Target, a helix-turn-helix protein from Bacillales: MFGLGKPRSKFGKWLDKKGIKQQWVAEKSKVSRGTISQLAIDDSRSPTYKNAVKLIKVLREIDPSIRADQFWDI
Starting binder, a nanobody: QVQLQESGGGLVQAGGSLRLSCAASGQTSSLKAMGWFRQAPGKEREFVALILSRNGKTYYADSVQGRFTISRDNAETTVYLQMNSLKPEDTAVYYCAAISSSDVFLEEFWAYWGQGTQVTVSS

The predicted pose of the binder on its target:
């Protein structure tokens, strides 16, 4: 399933592997769907601090071991 | 293991500028970031700015973007917060903080905190 038809960032691949829909992430984190789509296809794009906080908190509800450096260059 | 000491707070008129300093001592080679948080009376502590040790990348709260600049010295043991175009809403105790883990977006992982320095912006 992964990578078919669209490039995937580390963040995008992780969502695909876990079976998590981008729309669900948008709803839970209050980060726009457009921002999530861009982060899911482009490893060079980093979130703003505000958006990173929202995203990491939601992802840790799914997997408490998640670290931001798995996805973004920090 | 890491001690943080702020300086530079004070009273300033709206529109003015102030520069805060934070000196880190102890086992500073383990730090992944240093930064600033602030707490106004009756409000929750909020993020202001951070700078990453590895590459010097900076992050800012939306409320200070374009007005505040975080920087560090050559030895990476002192960080500064240049605060320009100050507003009464910037009045707060400013805390220097540091983190030795990579999870810089989670305030609860910031393990080292200074005692805080008061900044008061009068109208």
């Amino acid at each position: 399933m992964f990578g078919l038809g669209k490039p995937r960032s580390k963040f995008g691949k992780w969502l695909d592997k876990k079976g998590i829909k981008q729309q669900w992430v948008a709803e839970k984190s209050k980060v726009s769907r457009g921002t999530i789509s861009q982060l899911a296809i482009d490893d060079s794009r980093s979130p703003t601090y505000k958006n990173a906080v929202k995203l990491i908190k939601v992802l840790r509800e799914i997997d408490p071991s998640i670290r931001a450096d798995q996805f973004w260059d920090i | 293991q890491v001690q943080l000491q702020e300086s530079g707070g004070g009273l300033v008129q709206a529109g003015g500028s102030l520069r805060l300093s934070c000196a880190a001592s102890g086992q500073t080679s383990s730090l992944k970031a240093m930064g600033w948080f602030r707490q106004a009376p009756g409000k929750e502590r909020e993020f202001v700015a951070l700078i990453l040790s590895r590459n010097g990348k900076t992050y800012y709260a939306d409320s200070v973007q374009g007005r505040f600049t975080i920087s560090r010295d050559n030895a990476e043991t002192t960080v500064y917060l240049q605060m320009n175009s100050l507003k009464p809403e910037d009045t707060a105790v400013y805390y220097c903080a540091a983190i030795s883990s990579s999870d810089v977006f989670l305030e609860e992982f910031w393990a080292y905190w200074g005692q805080g320095t008061q900044v008061t912006v009068s109208s």

Residues are numbered sequentially along each chain shown. The site on the target combines helix residues Y49, K50, A52, V53, I56, K57, R60, A68 and D69 with loop residues S46, P47, I66, R67, W72, D73 and I74. It is a greasy surface edged with charge: basic at K50, K57, R60 and R67, acidic at D69 and D73.

The starting nanobody meets it mostly through CDR2 and CDR3. Binder F105 sits among the target's Y49, A52, V53 and A68, while binder L106 lies against I56, K57 and R60. Binder R54 and D103 form salt bridges with the target's D73 and R60.

Every structure and outcome here is a model's computed prediction; no assay has measured any of it. Each trial alters the reference, meaning the best design so far, and a swap stays only if the reference changes.

## Trial 1: K57→D/Y59→S/L106→G/F109→Y

What happens when two CDR2 residues and two CDR3 residues change together? Predicted affinity decreases sharply, and the reference stays as it is. In the reference, K57 hydrogen-bonds to the target's S46, Y59 packs against Y49, L106 covers I56, K57 and R60, and F109 only grazes R60. With all four swaps, the model finds no placement it trusts. Glycine has no side chain to replace leucine's greasy contact, which may contribute, but the four effects can't be separated.

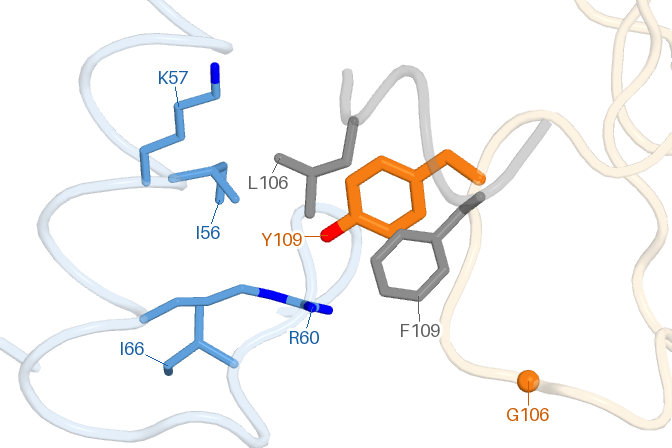
In the first close-up, L106→G and F109→Y are shown with old side chains gray, new ones orange and the target's I56, K57, R60 and I66 blue, the variant laid onto the earlier design's pose. Only one of the repeated predictions is pictured each time, with dashes for its possible hydrogen bonds; a bond that most other predictions lack is treated as absent in the text.

## Trial 2: D103→N/F109→Q/W110→Y/A111→S

Could CDR3 do without the acid that pairs with the target's R60? With these four swaps the predicted effect is positive, and the variant becomes the reference. The D103 salt bridge disappears, leaving N103 lightly touching I66, R67 and A68. Q109 still grazes R60, while positions 110 and 111 have no steady target contact before or after. Elsewhere, the R54 side chain gains a hydrogen bond to the backbone of I74, and V104 now packs there. These gains may help, but the contacts don't show which swap matters.

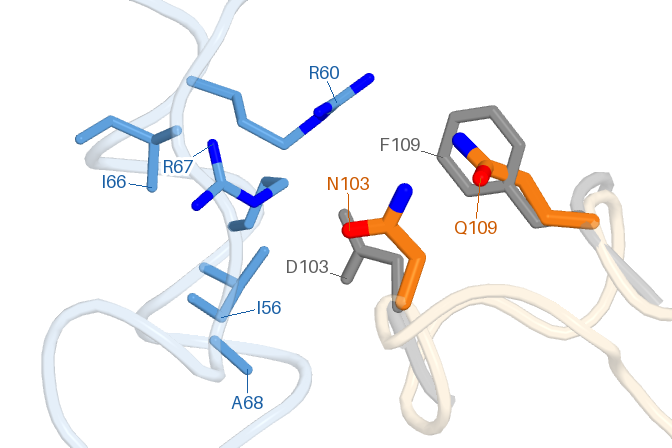
D103→N and F109→Q are shown near the target's I56, R60, I66, R67 and A68.

## Trial 3: R54→L/N55→Y/F105→L/L106→T

Would different side chains at two CDR2 and two CDR3 positions hold the same surface? This combination is expected to reduce affinity greatly, so the reference stands. Before the swaps, R54 bridges to D73 and bonds to the backbone of I74, N55 hydrogen-bonds to D73, F105 packs on Y49, A52, A68 and I74, and L106 packs on R60. Afterward, no binding pose is reliable. Leucine can't replace arginine's charge, a plausible part of the loss, though no single swap can be blamed.

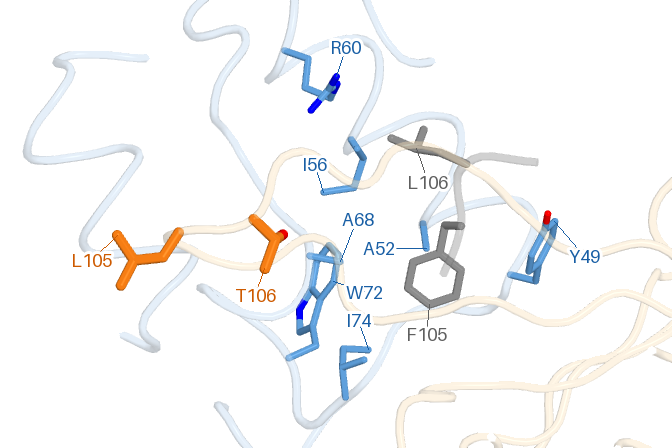
F105→L and L106→T are laid onto the earlier design's pose, with the target's Y49, A52, I56, R60, A68, W72 and I74.

## Trial 4: R54→Y

If R54 alone becomes tyrosine, can an aromatic ring do the arginine's work? Predicted affinity falls steeply, and the reference is unchanged. R54 had both a salt bridge with the target's D73 and a hydrogen bond to the backbone of I74. Y54 still packs against D73 but makes neither of those contacts, and V104 loses its packing on I74. The likely reason is charge: tyrosine offers no positive partner for the acid.

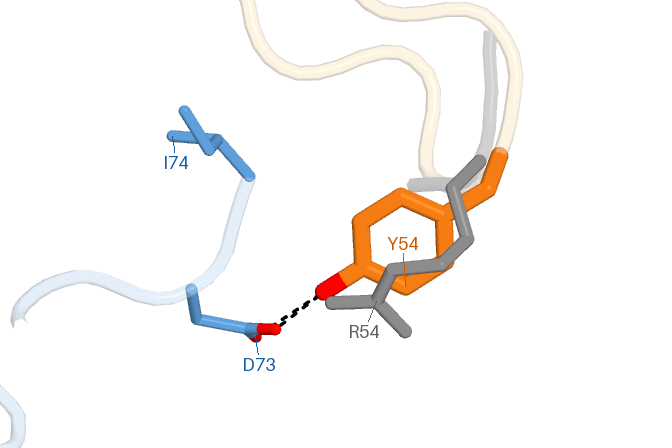
R54→Y is shown beside the target's D73 and I74.

## Trial 5: F105→Y

F105 lies at the center of the CDR3 contact. Does one added hydroxyl matter? The model says yes: the predicted effect is strongly negative, and the reference holds. Y105 still packs on the target's Y49, A52 and A68 and picks up V53, but it loses I74. Since most of the contact survives, the list alone doesn't explain so large a drop. The hydroxyl's polarity may suit this mostly greasy surface poorly.

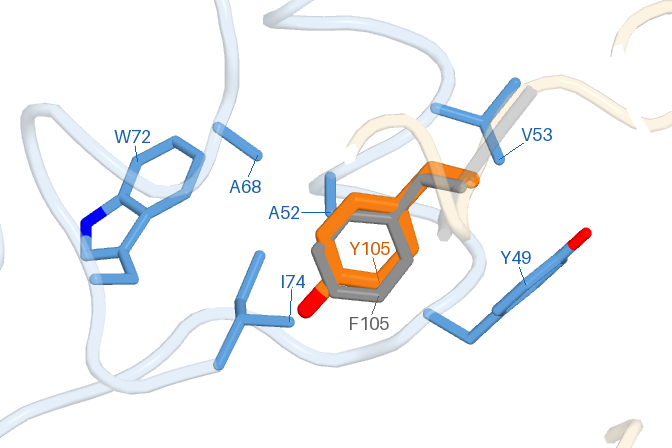
F105→Y is shown among the target's Y49, A52, V53, A68, W72 and I74.

## Trial 6: L52→G

In CDR2, L52 packs on the target's I74. What if that side chain is removed altogether? Predicted affinity increases, and G52 joins the reference. Glycine barely reaches I74, and R54 loses its hydrogen bond to that residue's backbone. In exchange, K57 packs on D73 and I74, and Y59 adds packing on S46. A smaller residue at 52 may leave room for these neighbors.

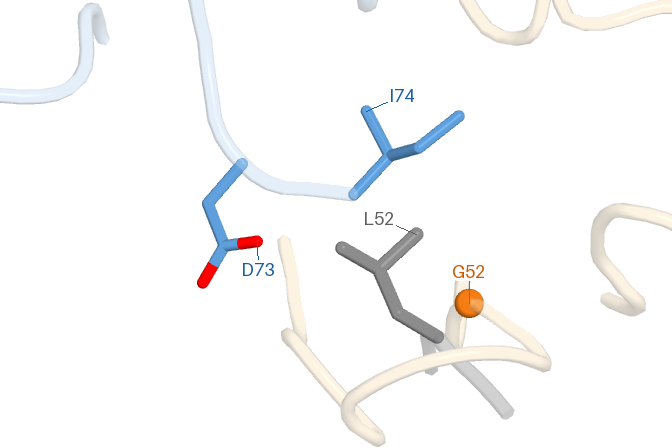
L52→G is shown near the target's D73 and I74.

## Trial 7: F105→S/L106→M

Can CDR3 tolerate a small polar residue at 105 if 106 remains greasy? This pair is expected to reduce affinity severely, and the reference remains. F105 had covered the target's Y49, A52, V53 and A68, with L106 on I56, K57 and R60. With S105 and M106, the predicted pose is no longer dependable. Serine is too small and polar to replace phenylalanine's greasy contact, a likely factor, although M106 isn't tested separately.

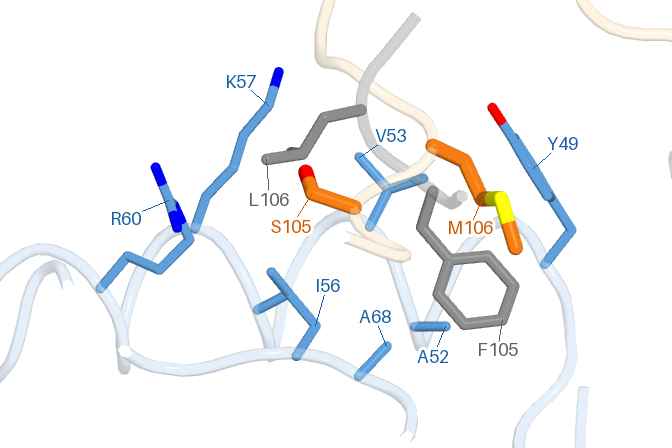
F105→S and L106→M are laid onto the earlier design's pose, with the target's Y49, A52, V53, I56, K57, R60 and A68.

## Trial 8: L50→I/Y59→F/N103→R/L106→E

Two of these swaps are gentle and two bring in charge. How does the mixture fare? Predicted affinity drops heavily, and the reference is kept. L50 packs on the target's Y49. Y59 packs on S46 and Y49, and its side chain bonds to the backbone of D73. N103 brushes R60, I66, R67 and A68, while L106 packs on I56, K57 and R60. The model can't place the variant with confidence. R103 would add positive charge near the target's R60 and R67, a possible penalty within an inseparable set.

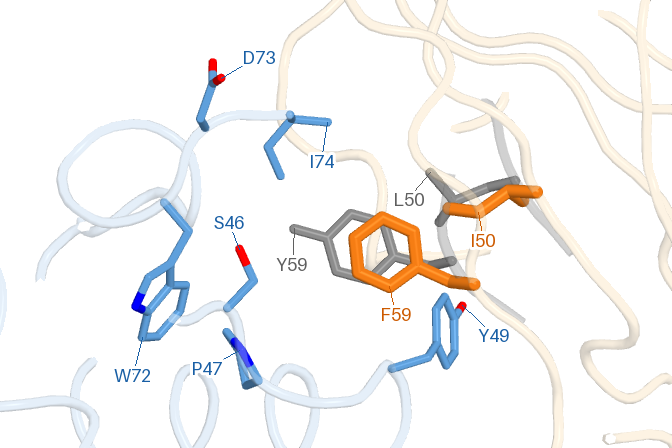
L50→I and Y59→F are shown near the target's S46, P47, Y49, W72, D73 and I74.

## Trial 9: G52→Y/Q109→E

G52 and Q109 make only slight contacts, with the target's I74 and R60 respectively. Is there space to build there? Apparently not with this pair: the predicted effect is strongly negative, and the reference stays. No trustworthy pose emerges. Tyrosine's bulk at 52 is a reasonable suspect, but E109 arrives with it, so the cause remains open.

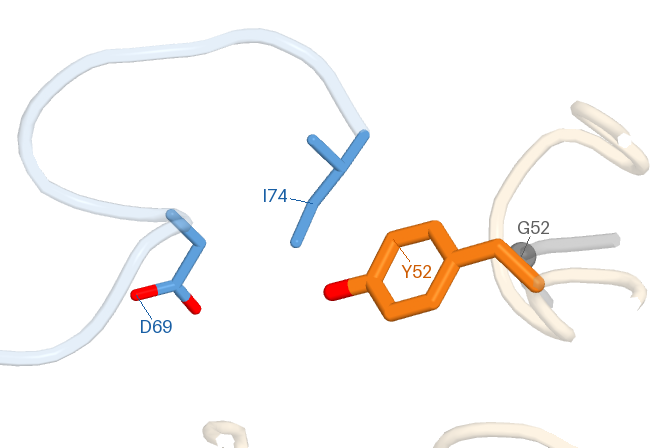
G52→Y is shown near the target's D69 and I74.

## Trial 10: S102→A

S102, in CDR3, hydrogen-bonds to the target's D69 and packs on it. Is that bond essential? Predicted affinity is essentially unchanged, so the reference is retained. A102 loses the bond but packs on both R67 and D69, while the N103 side chain gains a hydrogen bond to the backbone of I66. The new contacts may offset the lost one.

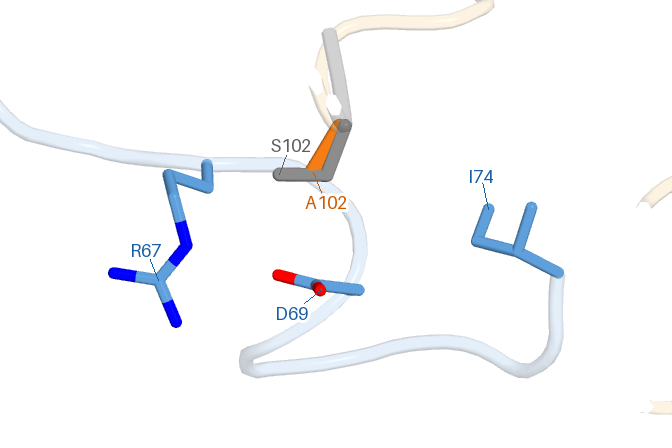
S102→A is shown near the target's R67, D69 and I74.

## Trial 11: I99→T/S102→G

What if position 102 shrinks further, to glycine, while I99 becomes threonine? This pair is expected to enhance affinity, and it becomes the reference. Residue 99 touches nothing steadily on the target in either form. G102 forms a backbone-to-backbone hydrogen bond with D69, K32 forms a salt bridge with D69, Y59 bonds to S46, and N103 bonds to the backbone of I66. Y59 gives up packing on Y49, and F105 gives up V53. Glycine's small size may favor the backbone contact, but the two swaps are not tested apart.

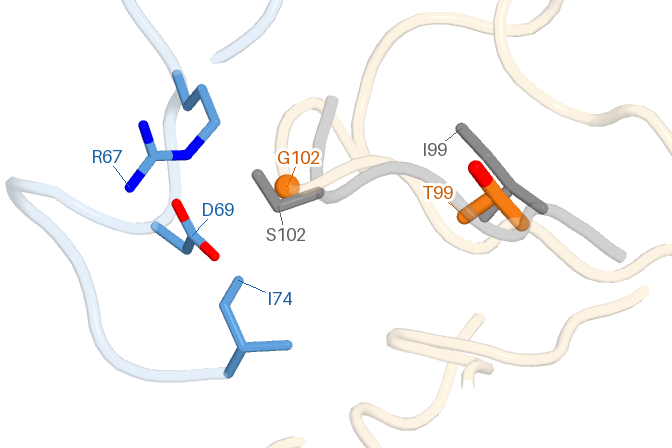
I99→T and S102→G are shown near the target's R67, D69 and I74.

## Trial 12: K32→S

K32, in CDR1, now has a salt bridge with the target's D69. Does removing it cost much? Predicted affinity stays about level, and the reference keeps K32. S32 makes no bridge and merely grazes I74. In this setting, the charge pair seems to contribute little.

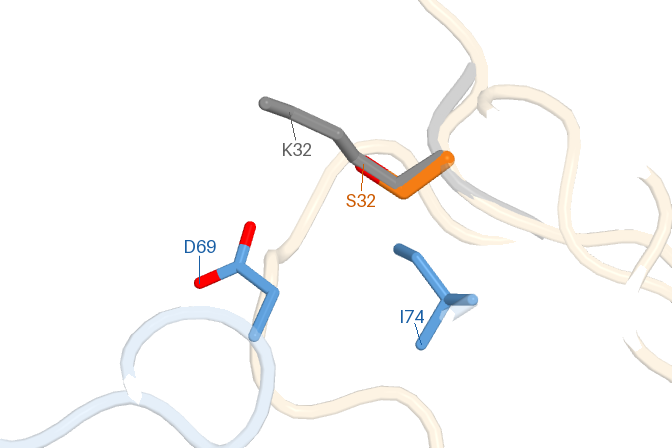
K32→S is shown near the target's D69 and I74.

## Trial 13: N103→S

N103 uses its side chain to bond to the backbones of the target's I66 and A68, and it packs on R67. Is serine, also polar, close enough? Predicted affinity plunges, leaving the reference in place. S103 keeps the I66 bond and gains one to R60, but loses its bond to A68 and the R67 packing. G102 gains a backbone pairing with A68, while K32 loses its bridge to D69. Serine's shorter side chain probably can't cover the same ground.

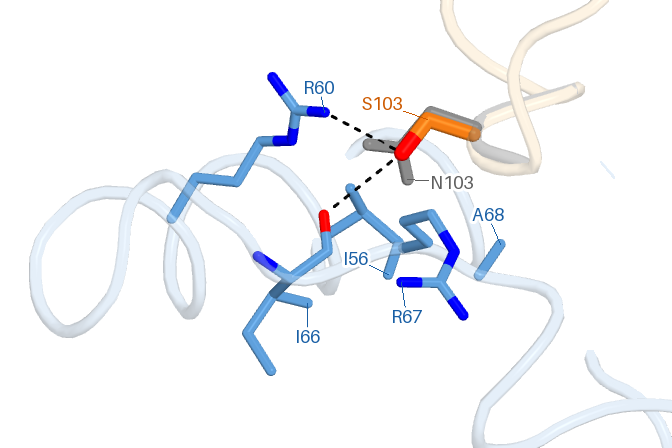
N103→S is shown near the target's I56, R60, I66, R67 and A68.

## Trial 14: G102→N

Would a polar side chain at 102 improve on bare glycine? The predicted effect is markedly negative, and the reference remains. N102 packs on the target's R67 and D69, but the backbone pairing with D69 is gone. So are K32's salt bridge, Y59's bond to S46 and N103's packing on R67, although F105 regains V53. The added bulk may disturb this close contact.

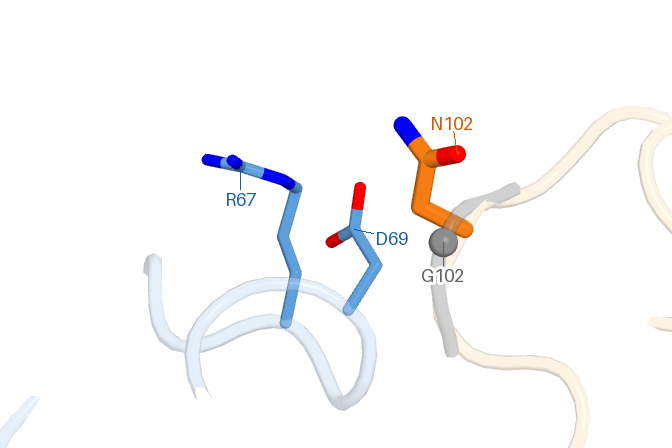
G102→N is shown beside the target's R67 and D69.

## Trial 15: V104→M/F105→W

Can two larger greasy residues do better in CDR3? Predicted affinity barely moves, so the reference doesn't change. M104 keeps I74 and adds D69. W105 keeps its backbone hydrogen bond to Y49 and its packing on Y49, A52 and A68, then reaches I56, D69, W72 and I74. Against that, N55 loses packing on D73, N103 on R67 and L106 on R60, while K32 sits near the like-charged R67. Gains and losses may roughly cancel.

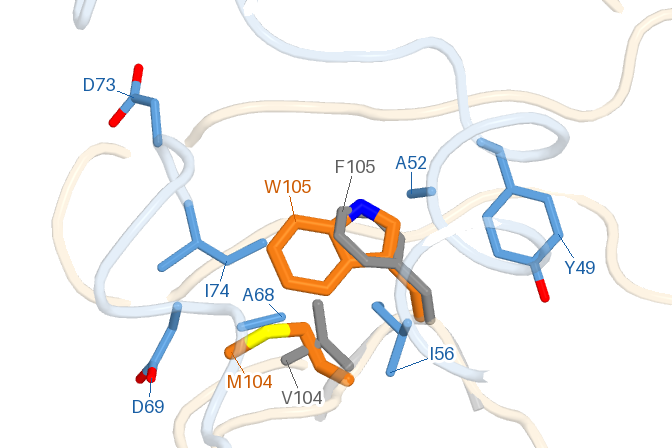
V104→M and F105→W are shown among the target's Y49, A52, I56, A68, D69, D73 and I74.

## Trial 16: G52→D/R54→K

Here an acid replaces G52, and R54 keeps its positive charge as lysine. Is that tolerated? Predicted affinity falls by a wide margin, and the reference stands. Both original residues only skim the target's I74, yet the variant has no pose the model trusts. Aspartate's charge suits greasy I74 poorly, which may matter, but K54 could share the blame.

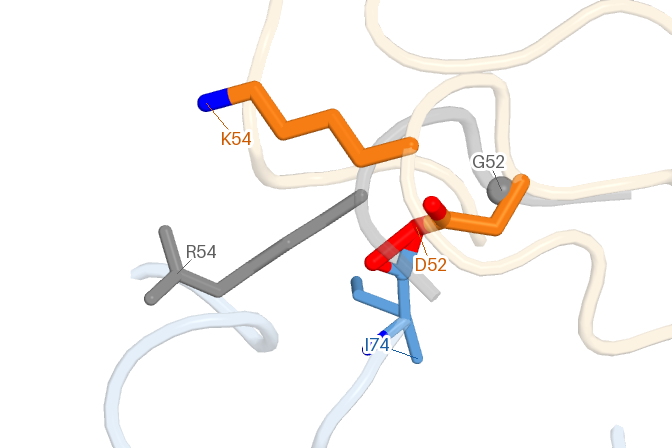
G52→D and R54→K are shown near the target's I74.

## Trial 17: G52→L/K57→R/G102→S/N103→L

Do leucine at 52 and serine at 102 fit any better now, alongside R57 and L103? The combination is expected to reduce affinity drastically, and the reference is kept. L52 packs on I74, R57 bonds to S46, and R54 regains its bridge to D73. But S102 only packs on D69 without the backbone pairing, and L103 packs on R60 and R67 without N103's bonds to I66 and A68. N55 also loses its backbone pairing with I74. Leucine's side chain can't hydrogen-bond, one likely cost among several.

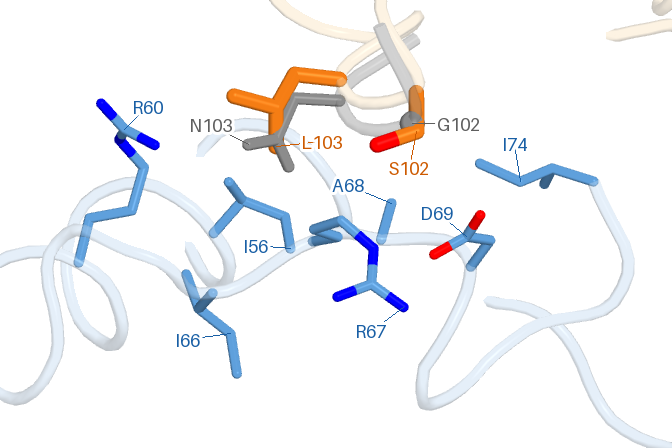
G102→S and N103→L are shown near the target's I56, R60, I66, R67, A68, D69 and I74.

## Trial 18: G102→D

Might an acid at 102 profit from the target's nearby R67? It does form that salt bridge, yet the predicted effect is heavily negative, and the reference holds. D102 also sits close to D69, an acid like itself, and the backbone pairing there is lost. K32's bridge, Y59's bond to S46 and N103's bond to I66 go too. Repulsion between the two acids may outweigh the new attraction.

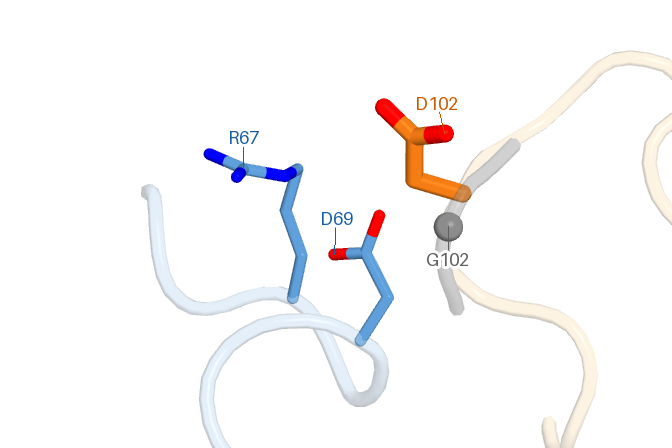
G102→D is shown between the target's R67 and D69.

## Trial 19: Y59→N/L106→T

Can N59 and T106 replace a tyrosine and a leucine? Predicted affinity tumbles, and the reference is unchanged. Y59 had bonded to and packed on S46, and bonded to the backbone of D73. N59 instead bonds to the backbones of P47 and Y49 and packs on T48 and Y49. T106 only skims Y49, I56 and R60, where L106 had packed on I56, K57 and R60. Threonine's smaller greasy surface may be part of the problem, but the swaps come as a pair.

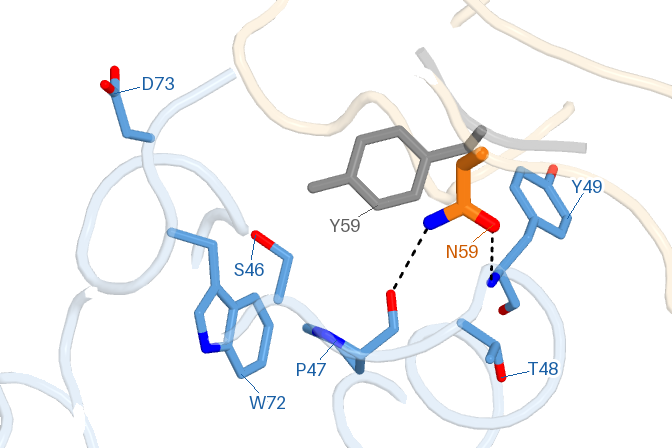
Y59→N is shown near the target's S46, P47, T48, Y49, W72 and D73.

## The final design

The overall best is the reference set in trial 11. It carries L52→G, I99→T, S102→G, D103→N, F109→Q, W110→Y and A111→S, and its predicted affinity is far higher than the start's.

Final binder: QVQLQESGGGLVQAGGSLRLSCAASGQTSSLKAMGWFRQAPGKEREFVALIGSRNGKTYYADSVQGRFTISRDNAETTVYLQMNSLKPEDTAVYYCAATSSGNVFLEEQYSYWGQGTQVTVSS

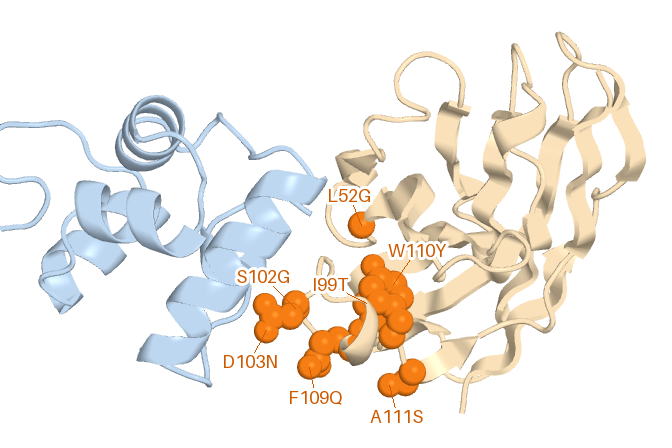
The whole final complex has the target in pale blue and the binder in pale orange, with side chains that differ from the start as orange spheres.

## What this target wants from a binder

The predictions favor a large, greasy aromatic at 105 to cover the target's Y49, A52 and A68. Tyrosine alone does badly there, while tryptophan, tested with M104, holds level. L106 belongs against I56, K57 and R60: every replacement tried fares far worse, though always alongside other swaps.

Small is favored at 52 and 102. Glycine at 52 is supported by a single swap, and the larger residues tried later all fail in combinations. At 102, alanine matches serine, but asparagine or aspartate in place of glycine is costly. Avoid bulk there, and avoid an acid beside D69.

At 103, asparagine suits the backbones of I66 and A68, and serine alone is a poor substitute. Around S46 and D73, Y59, K57 and N55 look worth keeping, though their replacements were never tested alone. R54 mattered in an earlier reference, but it makes little contact in the final one. The K32 salt bridge appears dispensable, a reminder that a visible contact isn't always a valuable one.